# A minibinder for an EndoU domain-containing protein

The target is an EndoU domain-containing protein from Paeniclostridium sordellii.

Target sequence: MKHILEGEINKRGKAVDFHLENLTTAKGKIIGQKTPEDKNGIYKAKVEVDGVVKDAKSTFFPTDMTPQQIANVINEDYTSRESYYNSMLKGKTSYGFEIGMYLNENNKISTAFPIQKRGD

Starting binder sequence: SAKDRRILAKLFDVDTKSGKEILKFFAKNGKATDKDLNAILKKYGARDQLPDIMEAQKKNKDLFRVERKGKQLIIYLLKPVNV

A model of the two together, with the target as the first chain:
């Protein structure tokens, strides 16, 4: 859970995750323009983690959610999960947006992120 | 065509390493599965982008045909691209 929000450098030296802005313990830093928030408050931005630029933009949870609220909605998503693309799972939250996730071999959440719906 | 290349460049964000590699993969193979795209994205820590990429491919039917075989999706590039 911690690395999902704060970001981390994986074993290959790549920046991964970082999905919540404004954490006091954040390893991540937004280094470019944020996209406009959608109706659910979800946005994207170019980021770095511990000084390593992440290859793709991160998709961010709404900034008015606390880490505990995000943990709670990730658990809701896990409970209601269904197959999506490849081995990705998705579920709905009581906040009106969906969360994508991957599980490890022990069916534990290895990563999770909000799914942004485009209005076009 | 030049128009098609601009659309592909925008869809895959060719300023990223993952986007460039995905475009090269399609240029070489003419097709990809959602598993292939995920593996490329995973290499660069970018798996959270898979939904956007798959939805963009589904929406651009002039360039892509998406076919389901079981639990796997196969995406065919319908027009040639030089990289």
């Amino acid at each position: 859970m911690k690395h999902i929000l704060e970001g981390e450098i994986n074993k290959r030296g790549k920046a991964v995750d970082f999905h919540l802005e404004n954490l006091t313990t954040a390893k991540g830093k937004i280094i470019g323009q944020k996209t406009p928030e959608d109706k659910n408050g979800i946005y994207k931005a170019k980021v770095e983690v511990d000084g390593v630029v992440k290859d793709a933009k991160s998709t961010f949870f709404p900034t008015d959610m606390t880490p505990q609220q995000i943990a709670n909605v990730i658990n809701e998503d896990y409970t209601s999960r269904e197959s999506y693309y490849n081995s990705m799972l998705k579920g709905k939250t009581s906040y009106g947006f969906e969360i994508g996730m991957y599980l490890n071999e022990n069916n534990k959440i290895s990563t999770a992120f909000p799914i942004q719906k485009r209005g076009d | 065509s030049a128009k098609d290349r601009r659309i592909l460049a925008k869809l895959f964000d060719v300023d990223t390493k993952s986007g460039k590699e995905i475009l090269k993969f399609f240029a070489k193979n003419g097709k990809a599965t959602d598993k292939d795209l995920n593996a490329i994205l995973k290499k660069y820590g970018a798996r959270d982008q898979l939904p956007d990429i798959m939805e963009a491919q589904k929406k651009n039917k002039d360039l892509f045909r998406v076919e389901r075989k079981g639990k796997q999706l196969i995406i065919y590039l319908l027009k040639p691209v030089n990289v």

All structures and outcomes here come from a prediction model, and real binding may differ.

## The binder's third and fourth helices

The first variant puts lysine in place of the binder's Asn38, and the result is a large predicted loss. From the third helix, Asn38 rests against the target's Asn86 and hydrogen-bonds to its Tyr102. The lysine variant cannot be placed reliably on the target, which suggests that a long, positive side chain suits this site poorly. The starting design remains the incumbent, the best design so far.

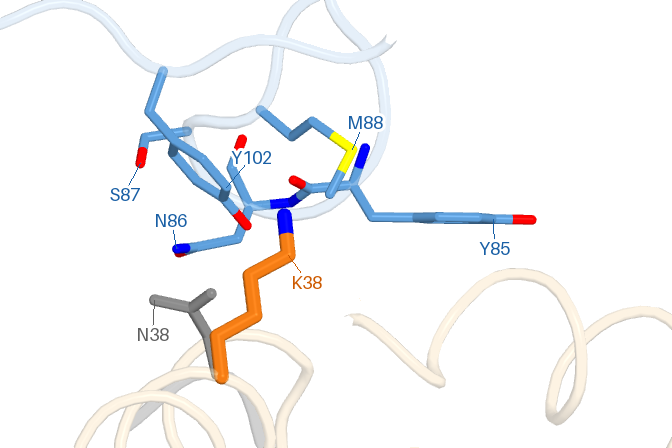
Lysine (orange) in place of Asn38 (gray), overlaid on the incumbent's pose, with target residues including Asn86 and Tyr102 in blue. These views use one predicted model apiece and draw its polar contacts as dashes; the text goes by what most predictions agree on, which may be fewer bonds.

Glutamine in place of Lys58, in the fourth helix, is predicted to be harmless. Either side chain only grazes the target's Tyr85, so the charge probably matters little. Elsewhere, binder Pro51 gains a contact with target Ile115, while binder Glu55 loses its hydrogen bond to Tyr85. The mutation is not kept.

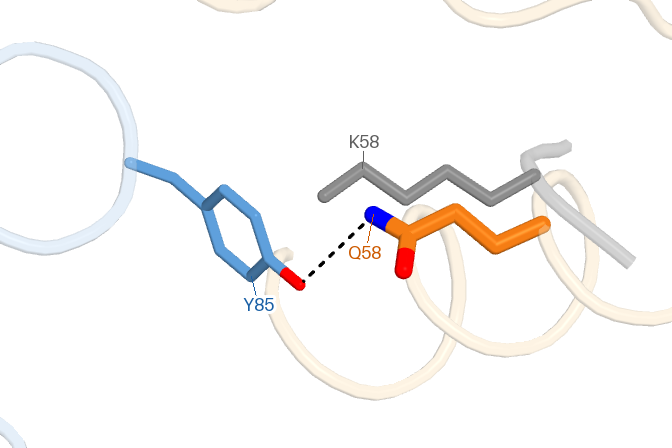
Glutamine in place of Lys58, beside target Tyr85.

Glycine in place of Ser18, asparagine in place of Asp34 and proline in place of Leu73 are together expected to hurt. In the incumbent, Ser18 hydrogen-bonds to target Asp55, Asp34 bonds to the backbone of target Asn86, and Leu73 lies against target Tyr85. The variant has no dependable pose and is discarded. Glycine removes a hydroxyl and proline tends to disrupt strands, but neither effect is isolated.

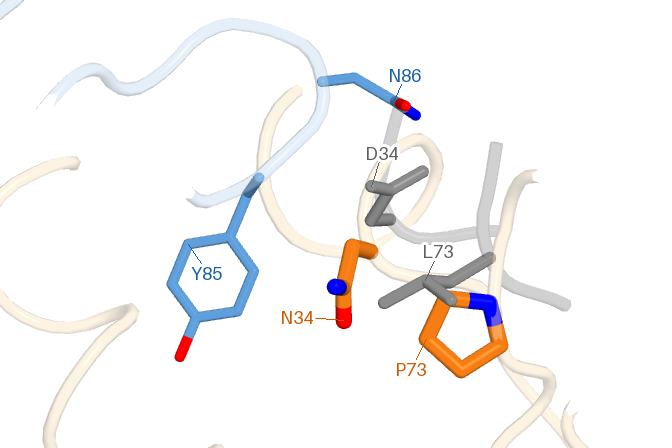
Asparagine in place of Asp34 and proline in place of Leu73, with target Tyr85 and Asn86.

With tryptophan in place of Glu55, the binder is much less likely to bind, by the model. Glu55 hydrogen-bonds to target Tyr85. A bulky indole cannot accept that bond as a carboxylate does, which may explain why no convincing complex emerges. Glutamate stays.

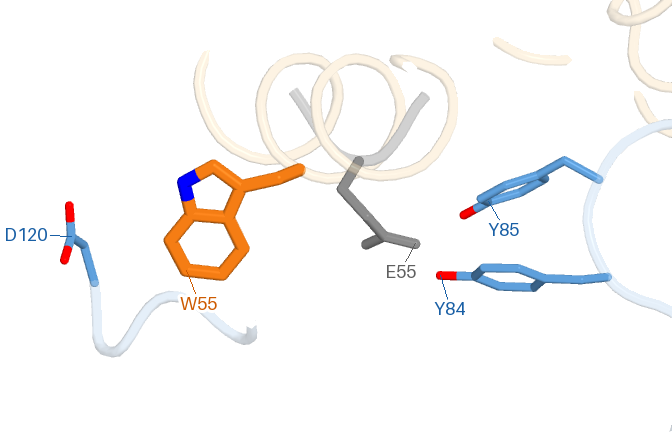
Tryptophan in place of Glu55, overlaid on the incumbent's pose near target Tyr84, Tyr85 and Asp120.

Arginine in place of Met54 is predicted to be harmful. Met54 presses against target Tyr85, and the variant's placement is uncertain. A plausible reading is that this spot prefers a nonpolar side chain to a charge that needs water around it. Methionine is retained.

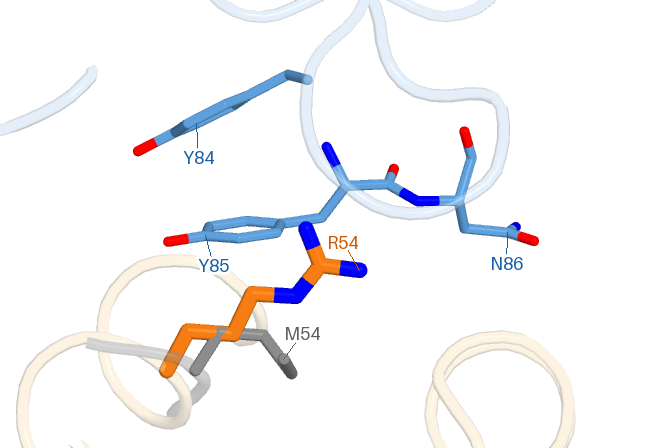
Arginine in place of Met54, overlaid on the incumbent's pose near target Tyr84, Tyr85 and Asn86.

## Around the target's Lys44 and Lys54

Tyrosine in place of Ser18, leucine in place of Ala46, methionine in place of Asp48 and valine in place of Leu50 give a large predicted loss. Asp48 forms a salt bridge with the target's Lys54 and sits against its His19 and Phe113. Leu50 contacts target Tyr85 and Met88, while Ala46 only brushes target Ala56. Losing the bridge, shortening the leucine or disturbing Ser18's bond to target Asp55 could each contribute. The variant finds no clear binding mode and is dropped.

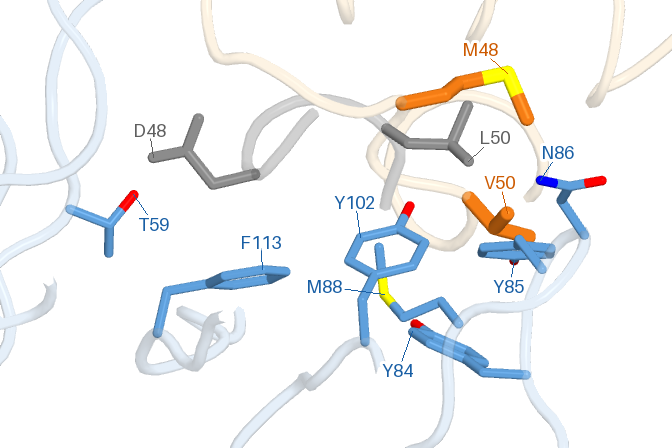
Methionine in place of Asp48 and valine in place of Leu50, overlaid on the incumbent's pose near target Tyr85, Met88 and Phe113.

Methionine in place of Gln49, leucine in place of Met54, glutamine in place of Lys59 and phenylalanine in place of Leu73 are expected to hurt. Gln49 hydrogen-bonds to the target's Lys44 and Lys57 backbone, a role that methionine is poorly equipped to fill. The packing around target Tyr85 may change too, whereas Lys59 has little contact to lose. Without a trustworthy pose the cause stays open, and the incumbent stands.

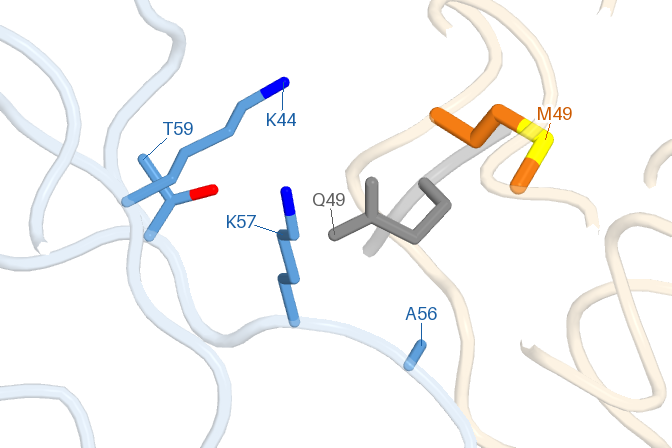
Methionine in place of Gln49, with target Lys44, Ala56, Lys57 and Thr59.

Serine in place of Thr16, asparagine in place of Asp48 and arginine in place of Glu55 are predicted to be very harmful. Thr16 touches target Asp55, and the acids engage target Lys54 and Tyr85. Neutralizing one acid and reversing the other's charge could undo those polar contacts, though the complex is too uncertain to show it. None is carried forward.

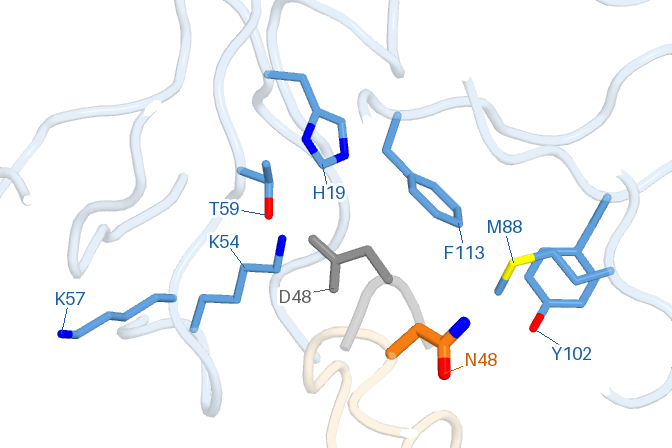
Asparagine in place of Asp48, overlaid on the incumbent's pose near target His19, Lys54 and Phe113.

## The target's Asn86 loop and Tyr102

Glutamate in place of Asn38 brings a large predicted gain. Asparagine hydrogen-bonds only to target Tyr102. Glutamate keeps that bond and adds others to the target's Asn86 and Ser87 and to the backbone of its Ser87 and Met88. New packing also appears between binder Asp34, Lys35 and Pro51 and target Tyr85, Asn86 and Ile115, respectively.

Loops often expose backbone NH groups, and a carboxylate with enough reach can accept hydrogen bonds from them. That probably explains the contrast with lysine, whose side chain can only donate. This variant becomes the incumbent.

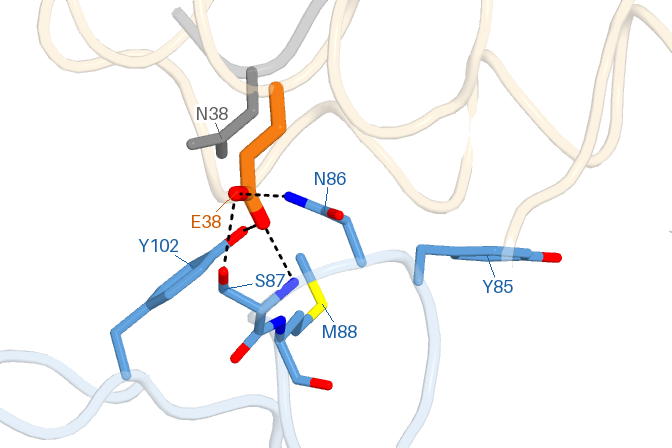
Glutamate in place of Asn38, with target Asn86, Ser87, Met88 and Tyr102.

Histidine in place of Glu38, arginine in place of Tyr44, aspartate in place of Leu50 and glutamine in place of Glu55 make binding far less likely, by the model. The mutations remove the carboxylate at the loop and the ring against target Asp55, put a charge where leucine meets target Tyr85 and Met88, and alter a hydrogen-bond partner of Tyr85. Any of these might account for the unresolved pose, and all are discarded.

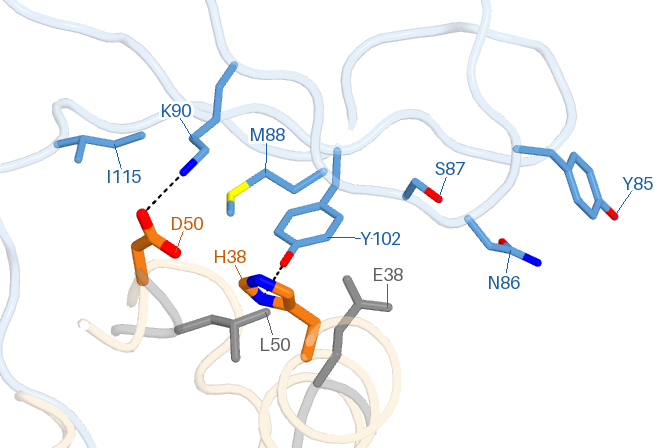
Histidine in place of Glu38 and aspartate in place of Leu50, with target Tyr85, Asn86, Ser87, Met88 and Tyr102.

Glutamate in place of Lys24, proline in place of Arg47 and aspartate in place of Lys59 are expected to help. Lys59 scarcely reaches target Arg118, a like charge, whereas Asp59 forms a salt bridge with it. Pro47 preserves the packing against target Tyr102 and sits at the start of the fourth helix, where proline is often tolerated. Position 24 has no lasting target contact before or after, and binder Lys58 loses a hydrogen bond to target Tyr85. The bridge is an appealing explanation but is not tested alone. All three mutations enter the incumbent.

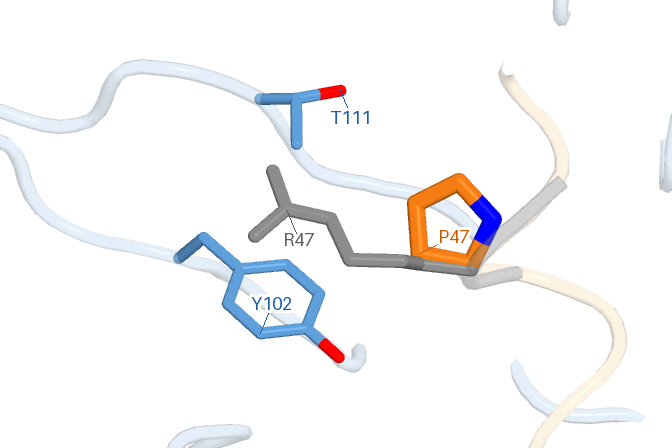
Proline in place of Arg47, with target Tyr102 and Thr111.

Tyrosine in place of Lys35, glutamine in place of Met54 and methionine in place of Leu73 produce a large predicted loss. Lys35 lies along target Asn86, and the other two residues meet target Tyr85. The variant has no reliable placement and is set aside. Its outcome fits a preference for methionine at position 54, without proving it.

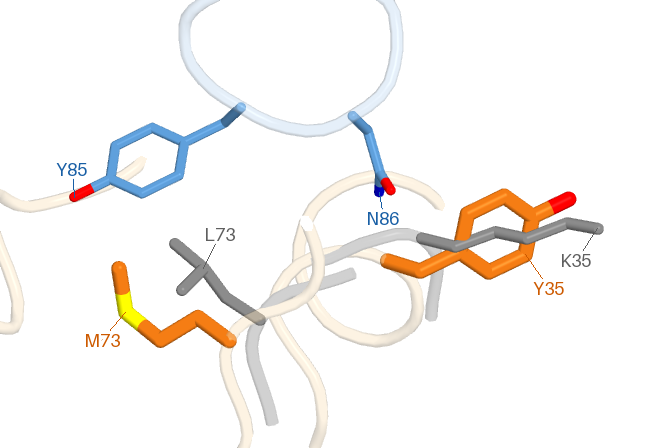
Tyrosine in place of Lys35 and methionine in place of Leu73, with target Tyr85 and Asn86.

## Between the target's Asp55 and Asn86 loops

Serine in place of Thr16, arginine in place of Lys20, glutamate in place of Lys42 and serine in place of Asp52 are predicted to be helpful. Ser16 touches target Ala56 as well as Asp55. Position 42 trades packing against target Tyr102 for a hydrogen bond from its own backbone to target Arg12. Ser52 holds target Lys44 through a hydrogen bond instead of a salt bridge, and position 20 still makes no steady contact.

Binder Lys17 also no longer sits close to target Lys14, which may ease repulsion. The credit cannot be divided, and the whole set passes into the incumbent.

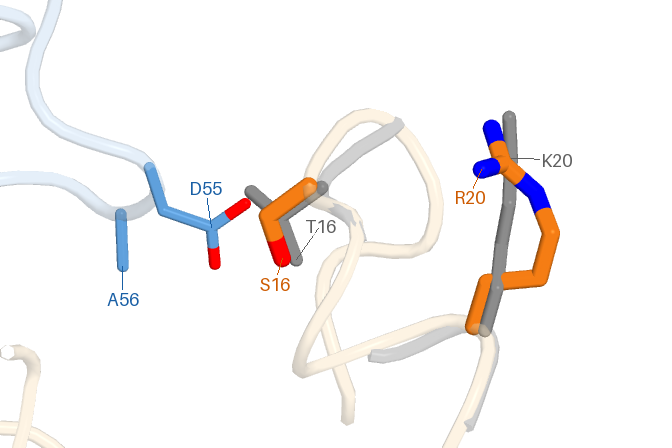
Serine in place of Thr16 and arginine in place of Lys20, with target Asp55 and Ala56.

Threonine in place of Ser16, alanine in place of Lys35, aspartate in place of Glu38 and lysine in place of Asp59 are expected to hurt badly. Aspartate keeps the charge at position 38 but may be too short for the bonds to the target's Asn86 loop. Alanine also trims a side chain lying against that loop, Lys59 cannot form the bridge to target Arg118, and Thr16 may forfeit the contact with target Ala56. No credible pose distinguishes these causes, and the incumbent holds.

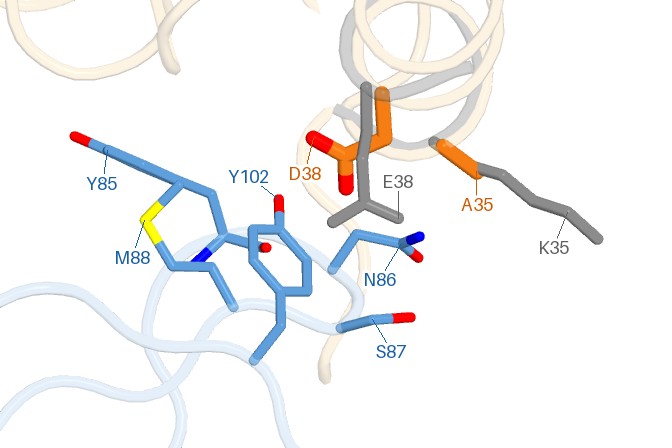
Aspartate in place of Glu38 and alanine in place of Lys35, overlaid on the incumbent's pose near target Asn86, Ser87 and Tyr102.

Isoleucine in place of Asp34, leucine in place of Lys35, arginine in place of Glu42 and serine in place of Pro47 amount to a large predicted loss. Ile34 still meets target Tyr85 but loses the hydrogen bond to the backbone of target Asn86, a residue that Leu35 only skims. Arg42 lacks the bond to target Arg12, while Ser47 stays against target Tyr102. Farther away, the binder's Asp48 loses its bridge to target Lys54 and its Glu55 the bond to target Tyr85, suggesting that the disturbance spreads. The variant is not kept.

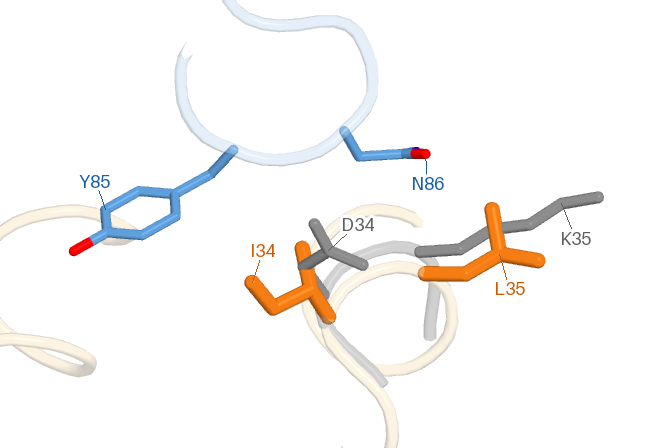
Isoleucine in place of Asp34 and leucine in place of Lys35, with target Tyr85 and Asn86.

With arginine in place of Tyr44, tryptophan in place of Gly45, aspartate in place of Gln49 and leucine in place of Gln72, the model finds binding much less likely. Tyr44 leans on target Asp55, and Gly45 lies near target Ala15, Val16 and Lys54, where tryptophan may not fit. Aspartate probably cannot reproduce Gln49's bonds to target Lys44, Lys57 and Thr59. Gln72 has no persistent contact. The variant's position is unresolved, so these remain inferences, and the incumbent is unchanged.

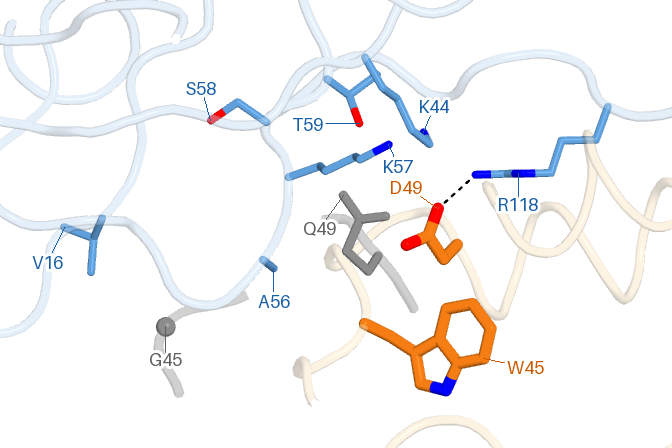
Aspartate in place of Gln49 and tryptophan in place of Gly45, with target Val16, Lys44, Lys57 and Thr59.

## The interface as a whole

The best design carries Ser16, Arg20, Glu24, Glu38, Glu42, Pro47, Ser52 and Asp59, for a large predicted gain over the start and a confidently modelled interface.

Final binder sequence: SAKDRRILAKLFDVDSKSGREILEFFAKNGKATDKDLEAILEKYGAPDQLPSIMEAQKDNKDLFRVERKGKQLIIYLLKPVNV

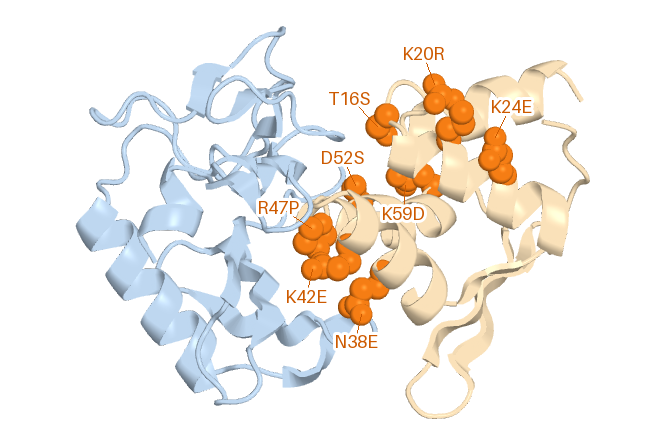
The final complex, with the target in pale blue, the binder in pale orange and side chains that differ from the start as orange spheres.

The predictions most clearly favor glutamate at binder position 38, accepting hydrogen bonds from the target's Asn86 loop and Tyr102, with the binder's Asp34 and Lys35 alongside. Around the target's Tyr85 and Met88, they favor nonpolar packing from Leu50, Pro51, Met54 and Leu73, bordered by a hydrogen bond from Glu55.

On the weaker evidence of combined mutations, they favor acids at binder positions 48 and 59, facing target Lys54 and Arg118, and glutamine at 49 for target Lys44, Lys57 and Thr59. Small hydroxyl side chains at 16 and 18, together with Tyr44, appear to suit target Asp55.

The predictions argue against lysine at binder position 38, arginine at 54 and tryptophan at 55. Less directly, they also caution against shortening Glu38, placing a charge at 50, or exchanging the hydrogen-bonding side chains at 34, 48 and 49 for hydrophobic ones.